# Editing a minibinder against an Aeromonas RelE/ParE toxin

The starting design is a 71-residue helical minibinder that sits against a type II toxin-antitoxin system RelE/ParE family toxin from Aeromonas.

Target: MNQYYNVQLTDTAINSLAICQNYKAKQLGGDFVAAKAAIAALATSAQNDLASRPLSFPLCMTAVEYGMDNVRERISKDGYRTLFTLDEGTNTVYITLVLHQKQNIVQALYTHCIIR

Starting design: MTLRERMEALLEVARSLGDDTPAMKEAIRLLRRAMERGDYSEEAYAEVSEPFRRAFEESGLRFLIPLVIDN

The predicted pose of the binder on its target:
């Protein structure tokens, strides 16, 4: 797959991925090694898709409701939502937040100071 | 996570993402040697991390460094 975009993790994305690691570790019976590997694989899968076809993913409608009409989302098969923005001027995708769909997205946006 | 767990996770991440470059194979080799001699010190982690940074950069996986190596 050809990669046309540079993909970067923001600090908020890194922090949210650490939370995802803890959530995953609980699902795996406390296996933090396996959890970290799973979350790294998730991030890599997202990077591969977003480096080649970021515009194929829909707008995050929750973000639109809060006035952010430039945030898109990718949902993994196991339910992880990756929020990102695209800067066409620099061909750069910024992953801004990663959370499991069972987590409260509005609360996460506030917690990470992405809204208000 | 303990330093041992961090080193084990670094190995597991590298294995799951593939080791198809010479740089990644060398980084894995050095990490395994440290683990085989039981060296899970901060000094050992710092030493093995540098080959992995280079390997991630060469594989187009630079974005993972803050998540995998530095976290």

The binder's first helix lies along the target's Val33, Ala37, Ala40 and Thr44. Its fourth helix reaches the target's Leu9, Ile14, Leu17 and Gln47, and its tail makes backbone hydrogen bonds to the target's Lys36.

All structures and binding outcomes here are computer predictions, not measurements. Each candidate is compared with the parent, the best design so far. Edited positions always belong to the binder.

## Glycine in place of Ala44, valine in place of Phe63

Problem: Ala44 has no steady contact, while Phe63 rests on the target's Leu9, Ala43, Thr44 and Gln47. What do smaller residues do?

Solution: Predicted affinity is higher, and this becomes the parent. Val63 meets the target's Val7, Leu9 and Gln47, while Gly44 stays clear. Less bulk may seat the fourth helix better, though neither edit is isolated.

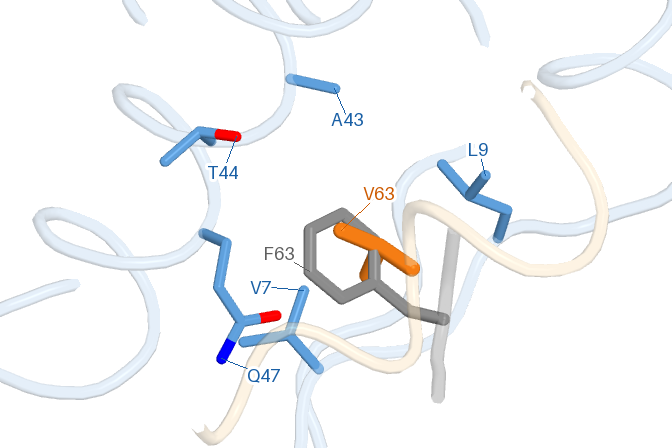
Valine in place of Phe63 by the target's Val7, Leu9 and Gln47, with the old side chain gray, the new orange and the target blue. Each close-up shows one of several predicted models, with close polar atoms joined by dashes; some don't hold up in repeat predictions, and the text doesn't count them.

## Glutamine in place of Arg62, tyrosine in place of Leu67

Problem: Arg62 grazes the target's Asn6, and Leu67 touches its Leu9 and Leu17. How do an amide and a ring compare?

Solution: The modelled interaction gets stronger, and both edits carry forward. Gln62 still grazes Asn6. Tyr67 lies against the target's Leu17, Lys36, Ile39 and Ala40, with a hydrogen bond to Gln21 and a backbone one to Lys36. A hydroxyl-tipped ring plausibly suits this greasy pocket with a polar rim.

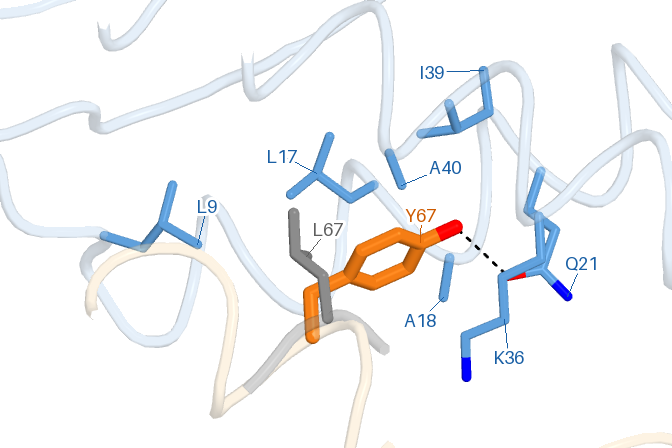
Tyrosine in place of Leu67 among the target's Leu17, Gln21, Lys36 and Ile39.

## Phenylalanine in place of Val63, leucine in place of Tyr67

Problem: Val63 touches the target's Val7, Gln8, Leu9 and Gln47, and Tyr67 fills the pocket. What if both revert?

Solution: Predicted affinity is much lower. Phe63 regains its original contacts, but Leu67 reaches only the target's Leu17. The earlier gains likely owe much to these two positions.

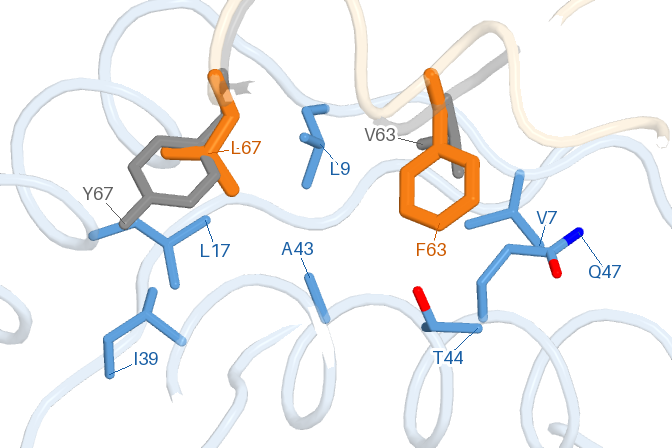
Leucine in place of Tyr67 and phenylalanine in place of Val63 near the target's Leu9, Leu17 and Ala43.

## Aspartate in place of Glu12, phenylalanine in place of Tyr67

Problem: Glu12 rests on the target's Val33 and Ala37, and Tyr67 bonds to its Gln21. Does trimming each matter?

Solution: The modelled interaction weakens. Phe67 keeps the packing but loses the Gln21 bond, and Asp12 only brushes its partners. Either loss could contribute.

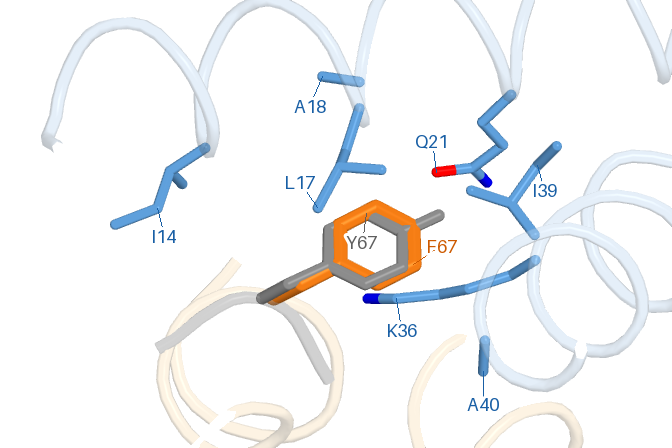
Phenylalanine in place of Tyr67 near the target's Leu17, Gln21 and Ile39.

## Aspartate in place of Glu5, phenylalanine in place of Val68

Problem: Glu5 touches the target's Val33, and Val68 makes a backbone bond to its Lys36. How do a shorter acid and a ring fare?

Solution: Predicted affinity falls sharply. No reliable pose emerges, so contacts cannot explain why.

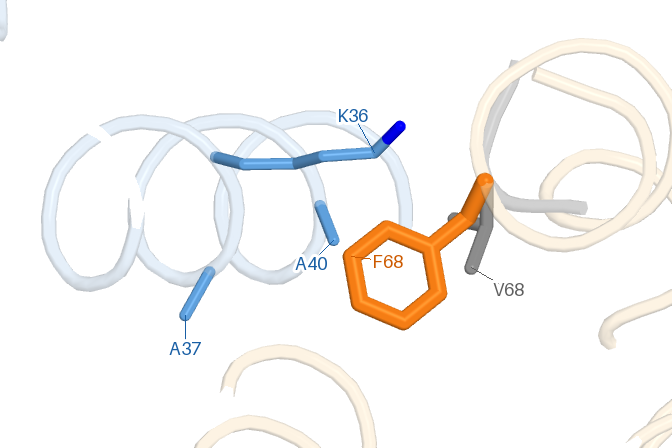
Phenylalanine in place of Val68 by the target's Lys36, Ala37 and Ala40.

## Histidine in place of Leu64, tryptophan in place of Val68

Problem: Leu64 leans on the target's Ala43, with Val68 bonded to its Lys36. Is there room for rings?

Solution: The modelled interaction is far weaker, and the binder's placement is uncertain. Both large rings tried at 68 accompany steep losses, which may reflect crowding, though each has a partner edit.

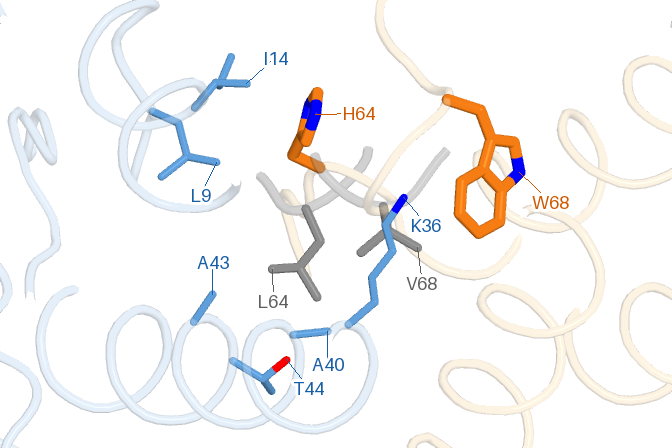
Histidine in place of Leu64 and tryptophan in place of Val68, laid onto the parent's pose near the target's Lys36 and Ala43.

## Glutamine in place of Glu8, aspartate in place of Glu12

Problem: Both glutamates touch the target's Val33, and Glu12 also its Ala37. What if one turns neutral and the other shortens?

Solution: Predicted affinity drops. Gln8 keeps its contact while Asp12 again barely reaches, suggesting that length matters at 12.

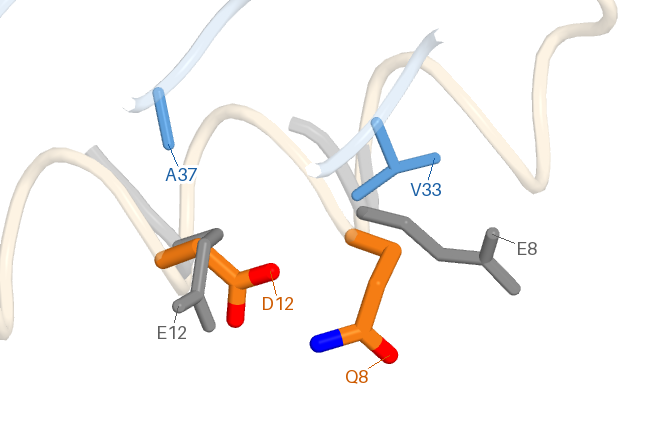
Aspartate in place of Glu12 and glutamine in place of Glu8 by the target's Val33 and Ala37.

## Phenylalanine in place of Leu17, isoleucine in place of Tyr67

Problem: The binder's Leu17 meets the target's Thr44, and Tyr67 occupies the pocket. Can one gain a ring while the other loses one?

Solution: The modelled interaction gets much weaker, without a dependable pose. Isoleucine lacks tyrosine's reach and hydroxyl, a possible cause.

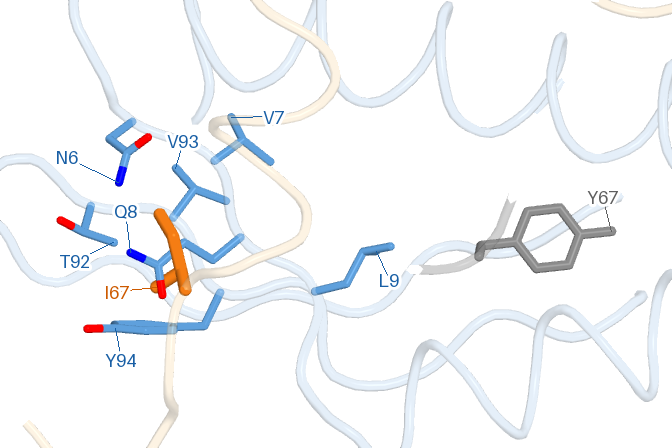
Isoleucine in place of Tyr67, laid onto the parent's pose, with the target's Gln8, Leu9 and Tyr94.

## Valine in place of Ala9, aspartate in place of Glu12

Problem: The binder's Ala9 touches the target's Val33 and Lys36, and Glu12 its Val33 and Ala37. What if one grows and the other shrinks?

Solution: Predicted affinity is lower. Val9 keeps alanine's partners, and Asp12 falls short. Every candidate with Asp12 loses ground, making it the likelier cause.

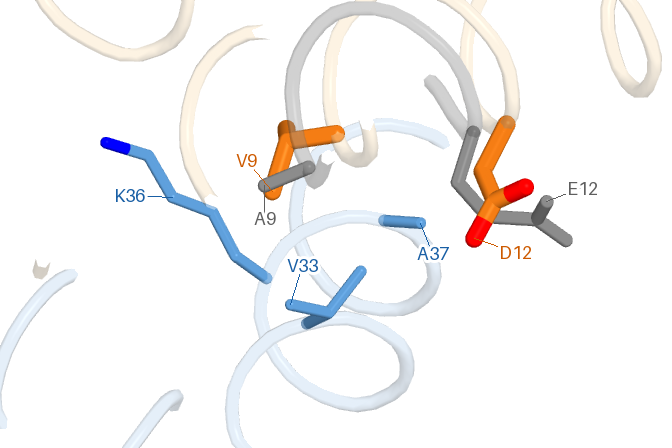
Valine in place of Ala9 and aspartate in place of Glu12 by the target's Val33, Lys36 and Ala37.

## Methionine in place of Ser16, alanine in place of Tyr67

Problem: Ser16 has no steady contact, whereas Tyr67 spans the target's Leu17 to Ala40. What does redistributing bulk do?

Solution: The modelled interaction weakens greatly. The binder docks differently, with Met16 on the target's Ile14 and Ala18, and Ala67 skimming its Gln8, Leu9 and Ile14. Tyrosine may have anchored the parent's pose.

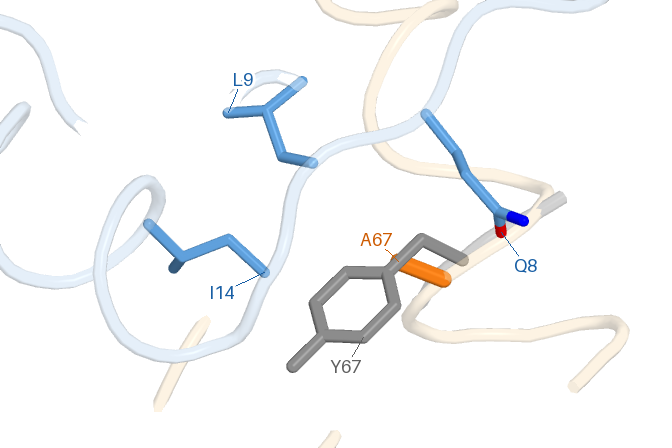
Alanine in place of Tyr67 near the target's Gln8, Leu9 and Ile14, with the parent laid onto the candidate's pose.

## Valine in place of Ala9, leucine in place of Tyr67

Problem: Ala9 and Tyr67 both touch the target's Lys36, from different helices. How do two branched hydrophobes compare?

Solution: Predicted affinity is far lower. Val9 holds the same partners. Leu67 touches the target's Leu9 and Leu17 but misses Gln21, Ile39 and Ala40, probably underfilling the pocket.

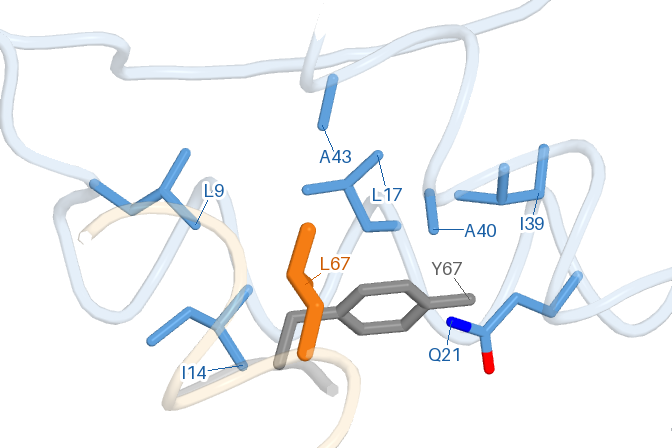
Leucine in place of Tyr67 near the target's Leu9, Leu17 and Gln21.

## Serine in place of Ala9, valine in place of Leu61

Problem: Ala9 sits on the target's Val33 and Lys36, while the loop residue Leu61 skims its Thr44, Gln47 and Asn48. What do a hydroxyl and a shorter branch bring?

Solution: A much weaker modelled interaction results, with no trustworthy pose. Serine may suit the nonpolar Val33 poorly, but the edits cannot be separated.

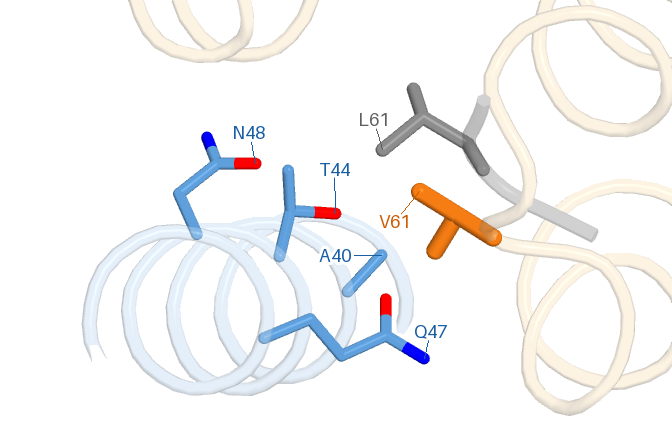
Valine in place of Leu61 by the target's Thr44, Gln47 and Asn48.

## Valine in place of Leu61, serine in place of Asn71

Problem: Leu61 makes only light contact, and Asn71 has a backbone bond to the target's Lys36. Can both be smaller?

Solution: Predicted affinity drops steeply, and the pose is again unresolved. Val61 is the shared suspect. Its branching near the backbone might strain the loop.

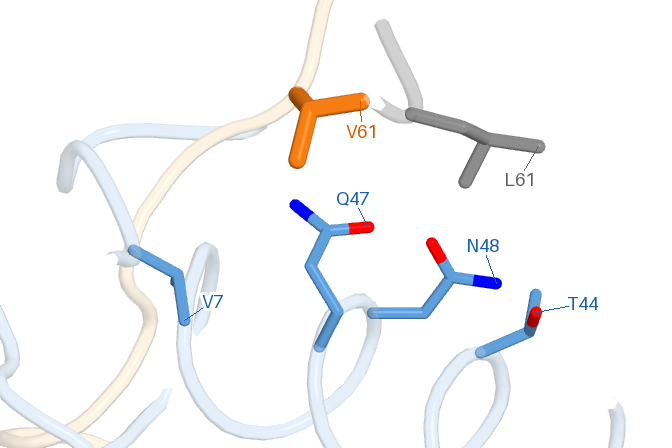
Valine in place of Leu61, laid onto the parent's pose near the target's Thr44, Gln47 and Asn48.

## Aspartate in place of Glu5, arginine in place of Tyr67

Problem: Glu5 touches the target's Val33, and Tyr67 its Leu17, Lys36, Ile39 and Ala40. How do these charged replacements fare?

Solution: The modelled interaction is much weaker, with no credible pose. A positive charge could be unwelcome beside Lys36, though Asp5 also features in an earlier large loss.

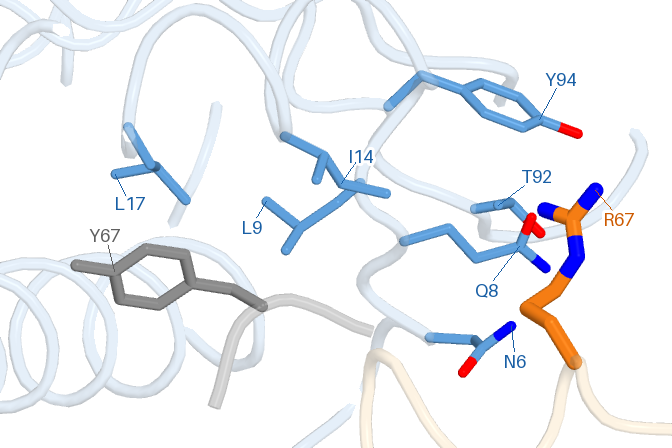
Arginine in place of Tyr67, laid onto the parent's pose, with the target's Leu9, Ile14 and Leu17.

## Isoleucine in place of Glu5, methionine in place of Glu12

Problem: Both glutamates rest on the target's Val33, and Glu12 also on its Ala37. Does this patch prefer hydrophobes?

Solution: Predicted affinity is much lower. Met12 keeps both partners, but Ile5 hardly reaches Val33, and the binder's Met1 loses the target's Phe32 and Lys36. Removing negative charge near Lys36 may also cost something.

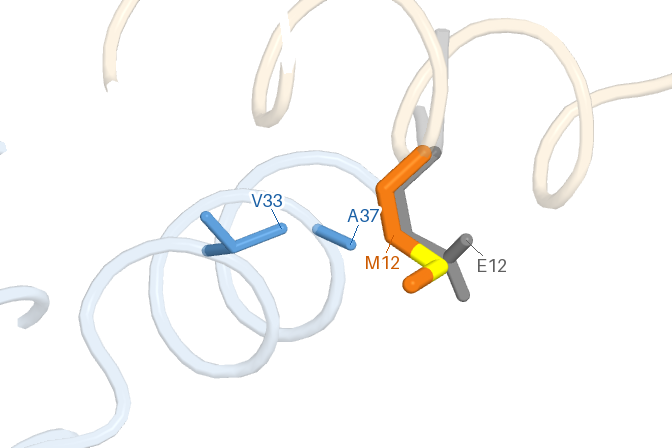
Methionine in place of Glu12 by the target's Val33 and Ala37.

## Valine in place of Glu8, phenylalanine in place of Asn71

Problem: Glu8 touches the target's Val33, and Asn71 bonds to its Lys36. What if both turn nonpolar?

Solution: The modelled interaction gets weaker. Val8 keeps Val33, while Phe71 trades the bond for the target's Ile14 and Ala18. The binder's Met1 again loses its contacts, which the new packing may not repay.

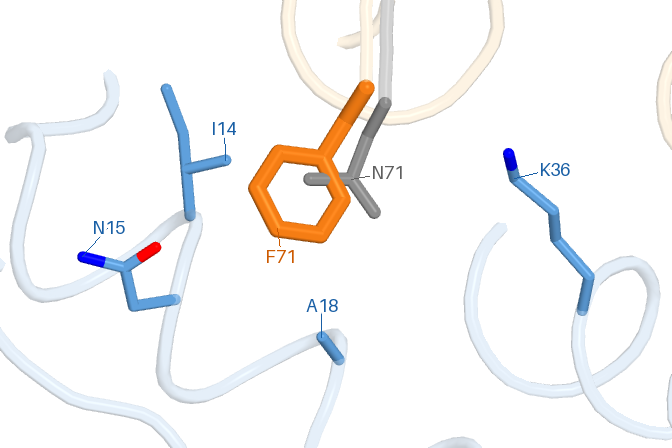
Phenylalanine in place of Asn71 near the target's Ile14, Ala18 and Lys36.

## Lysine in place of Arg54, leucine in place of Tyr67

Problem: Arg54 has no steady contact, and Tyr67 holds the pocket. How does leucine do with this partner edit?

Solution: Predicted affinity declines. Lys54 stays clear, and Leu67 touches only the target's Leu9 and Leu17, again pointing to the missing tyrosine. Contacts do not explain why the loss is milder than with Val9.

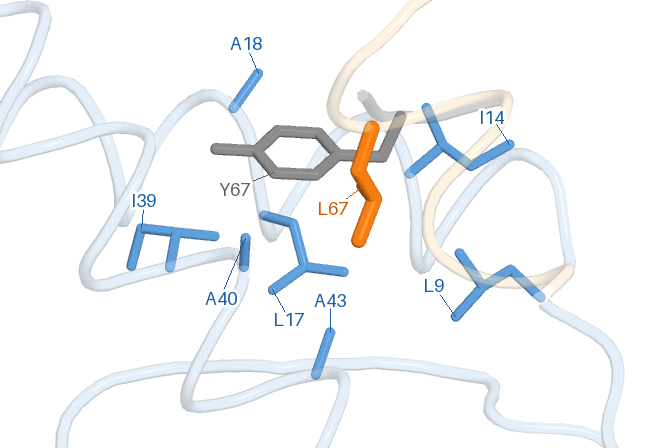
Leucine in place of Tyr67 near the target's Leu9, Leu17 and Ile39.

## Valine in place of Ala9, isoleucine in place of Pro66

Problem: Ala9 touches the target's Val33 and Lys36, and Pro66 its Ile14. What does more hydrophobic bulk do?

Solution: The modelled interaction gets stronger, and both edits are kept. Val9 retains its partners, and Ile66 adds the target's Leu9. The binder's Gly60 and Gln62 gain backbone bonds to the target's Gln47, while contact with its Val7 and Thr44 is lost. Replacing proline frees a backbone NH and may help the helix settle, but neither edit is isolated.

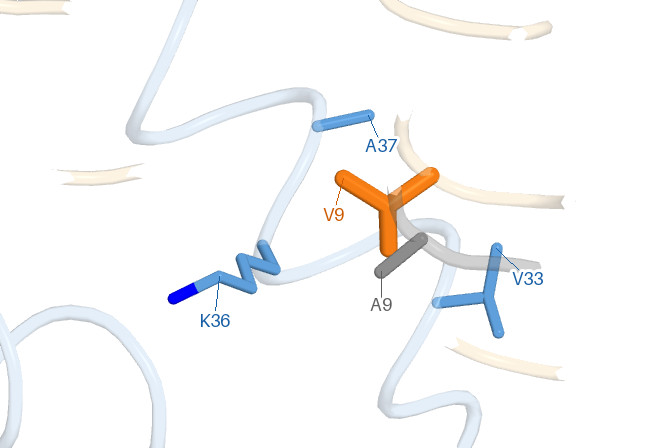
Valine in place of Ala9 by the target's Val33, Lys36 and Ala37.

## The resulting design

This last candidate is the best overall, carrying Val9, Gly44, Gln62, Val63, Ile66 and Tyr67. Its modelled interface is confident, and its predicted affinity is far higher than the starting design's.

Final design: MTLRERMEVLLEVARSLGDDTPAMKEAIRLLRRAMERGDYSEEGYAEVSEPFRRAFEESGLQVLIIYVIDN

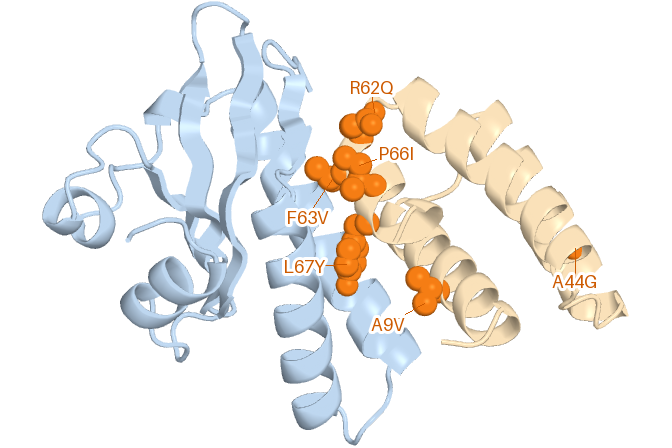
The final complex, target pale blue and binder pale orange, with side chains that differ from the start as orange spheres.

## What this target wants

The predictions favor tyrosine at binder position 67, packed among the target's Leu17, Lys36, Ile39 and Ala40 and bonded to its Gln21. They also favor branched hydrophobes nearby: Val63 and Ile66 on the target's Leu9, and Leu64 on its Ala40. The binder's backbone around 60 to 63 bonds to the target's Gln47.

On the first helix, they favor a small hydrophobe at 9 and glutamates at 5, 8 and 12, along the target's Val33 and Ala37.

They disfavor every replacement tried for Tyr67, aspartate at 5 or 12, valine at 61 and large rings at 68. Since edits always come in pairs, these warnings rest on recurring patterns rather than isolated effects.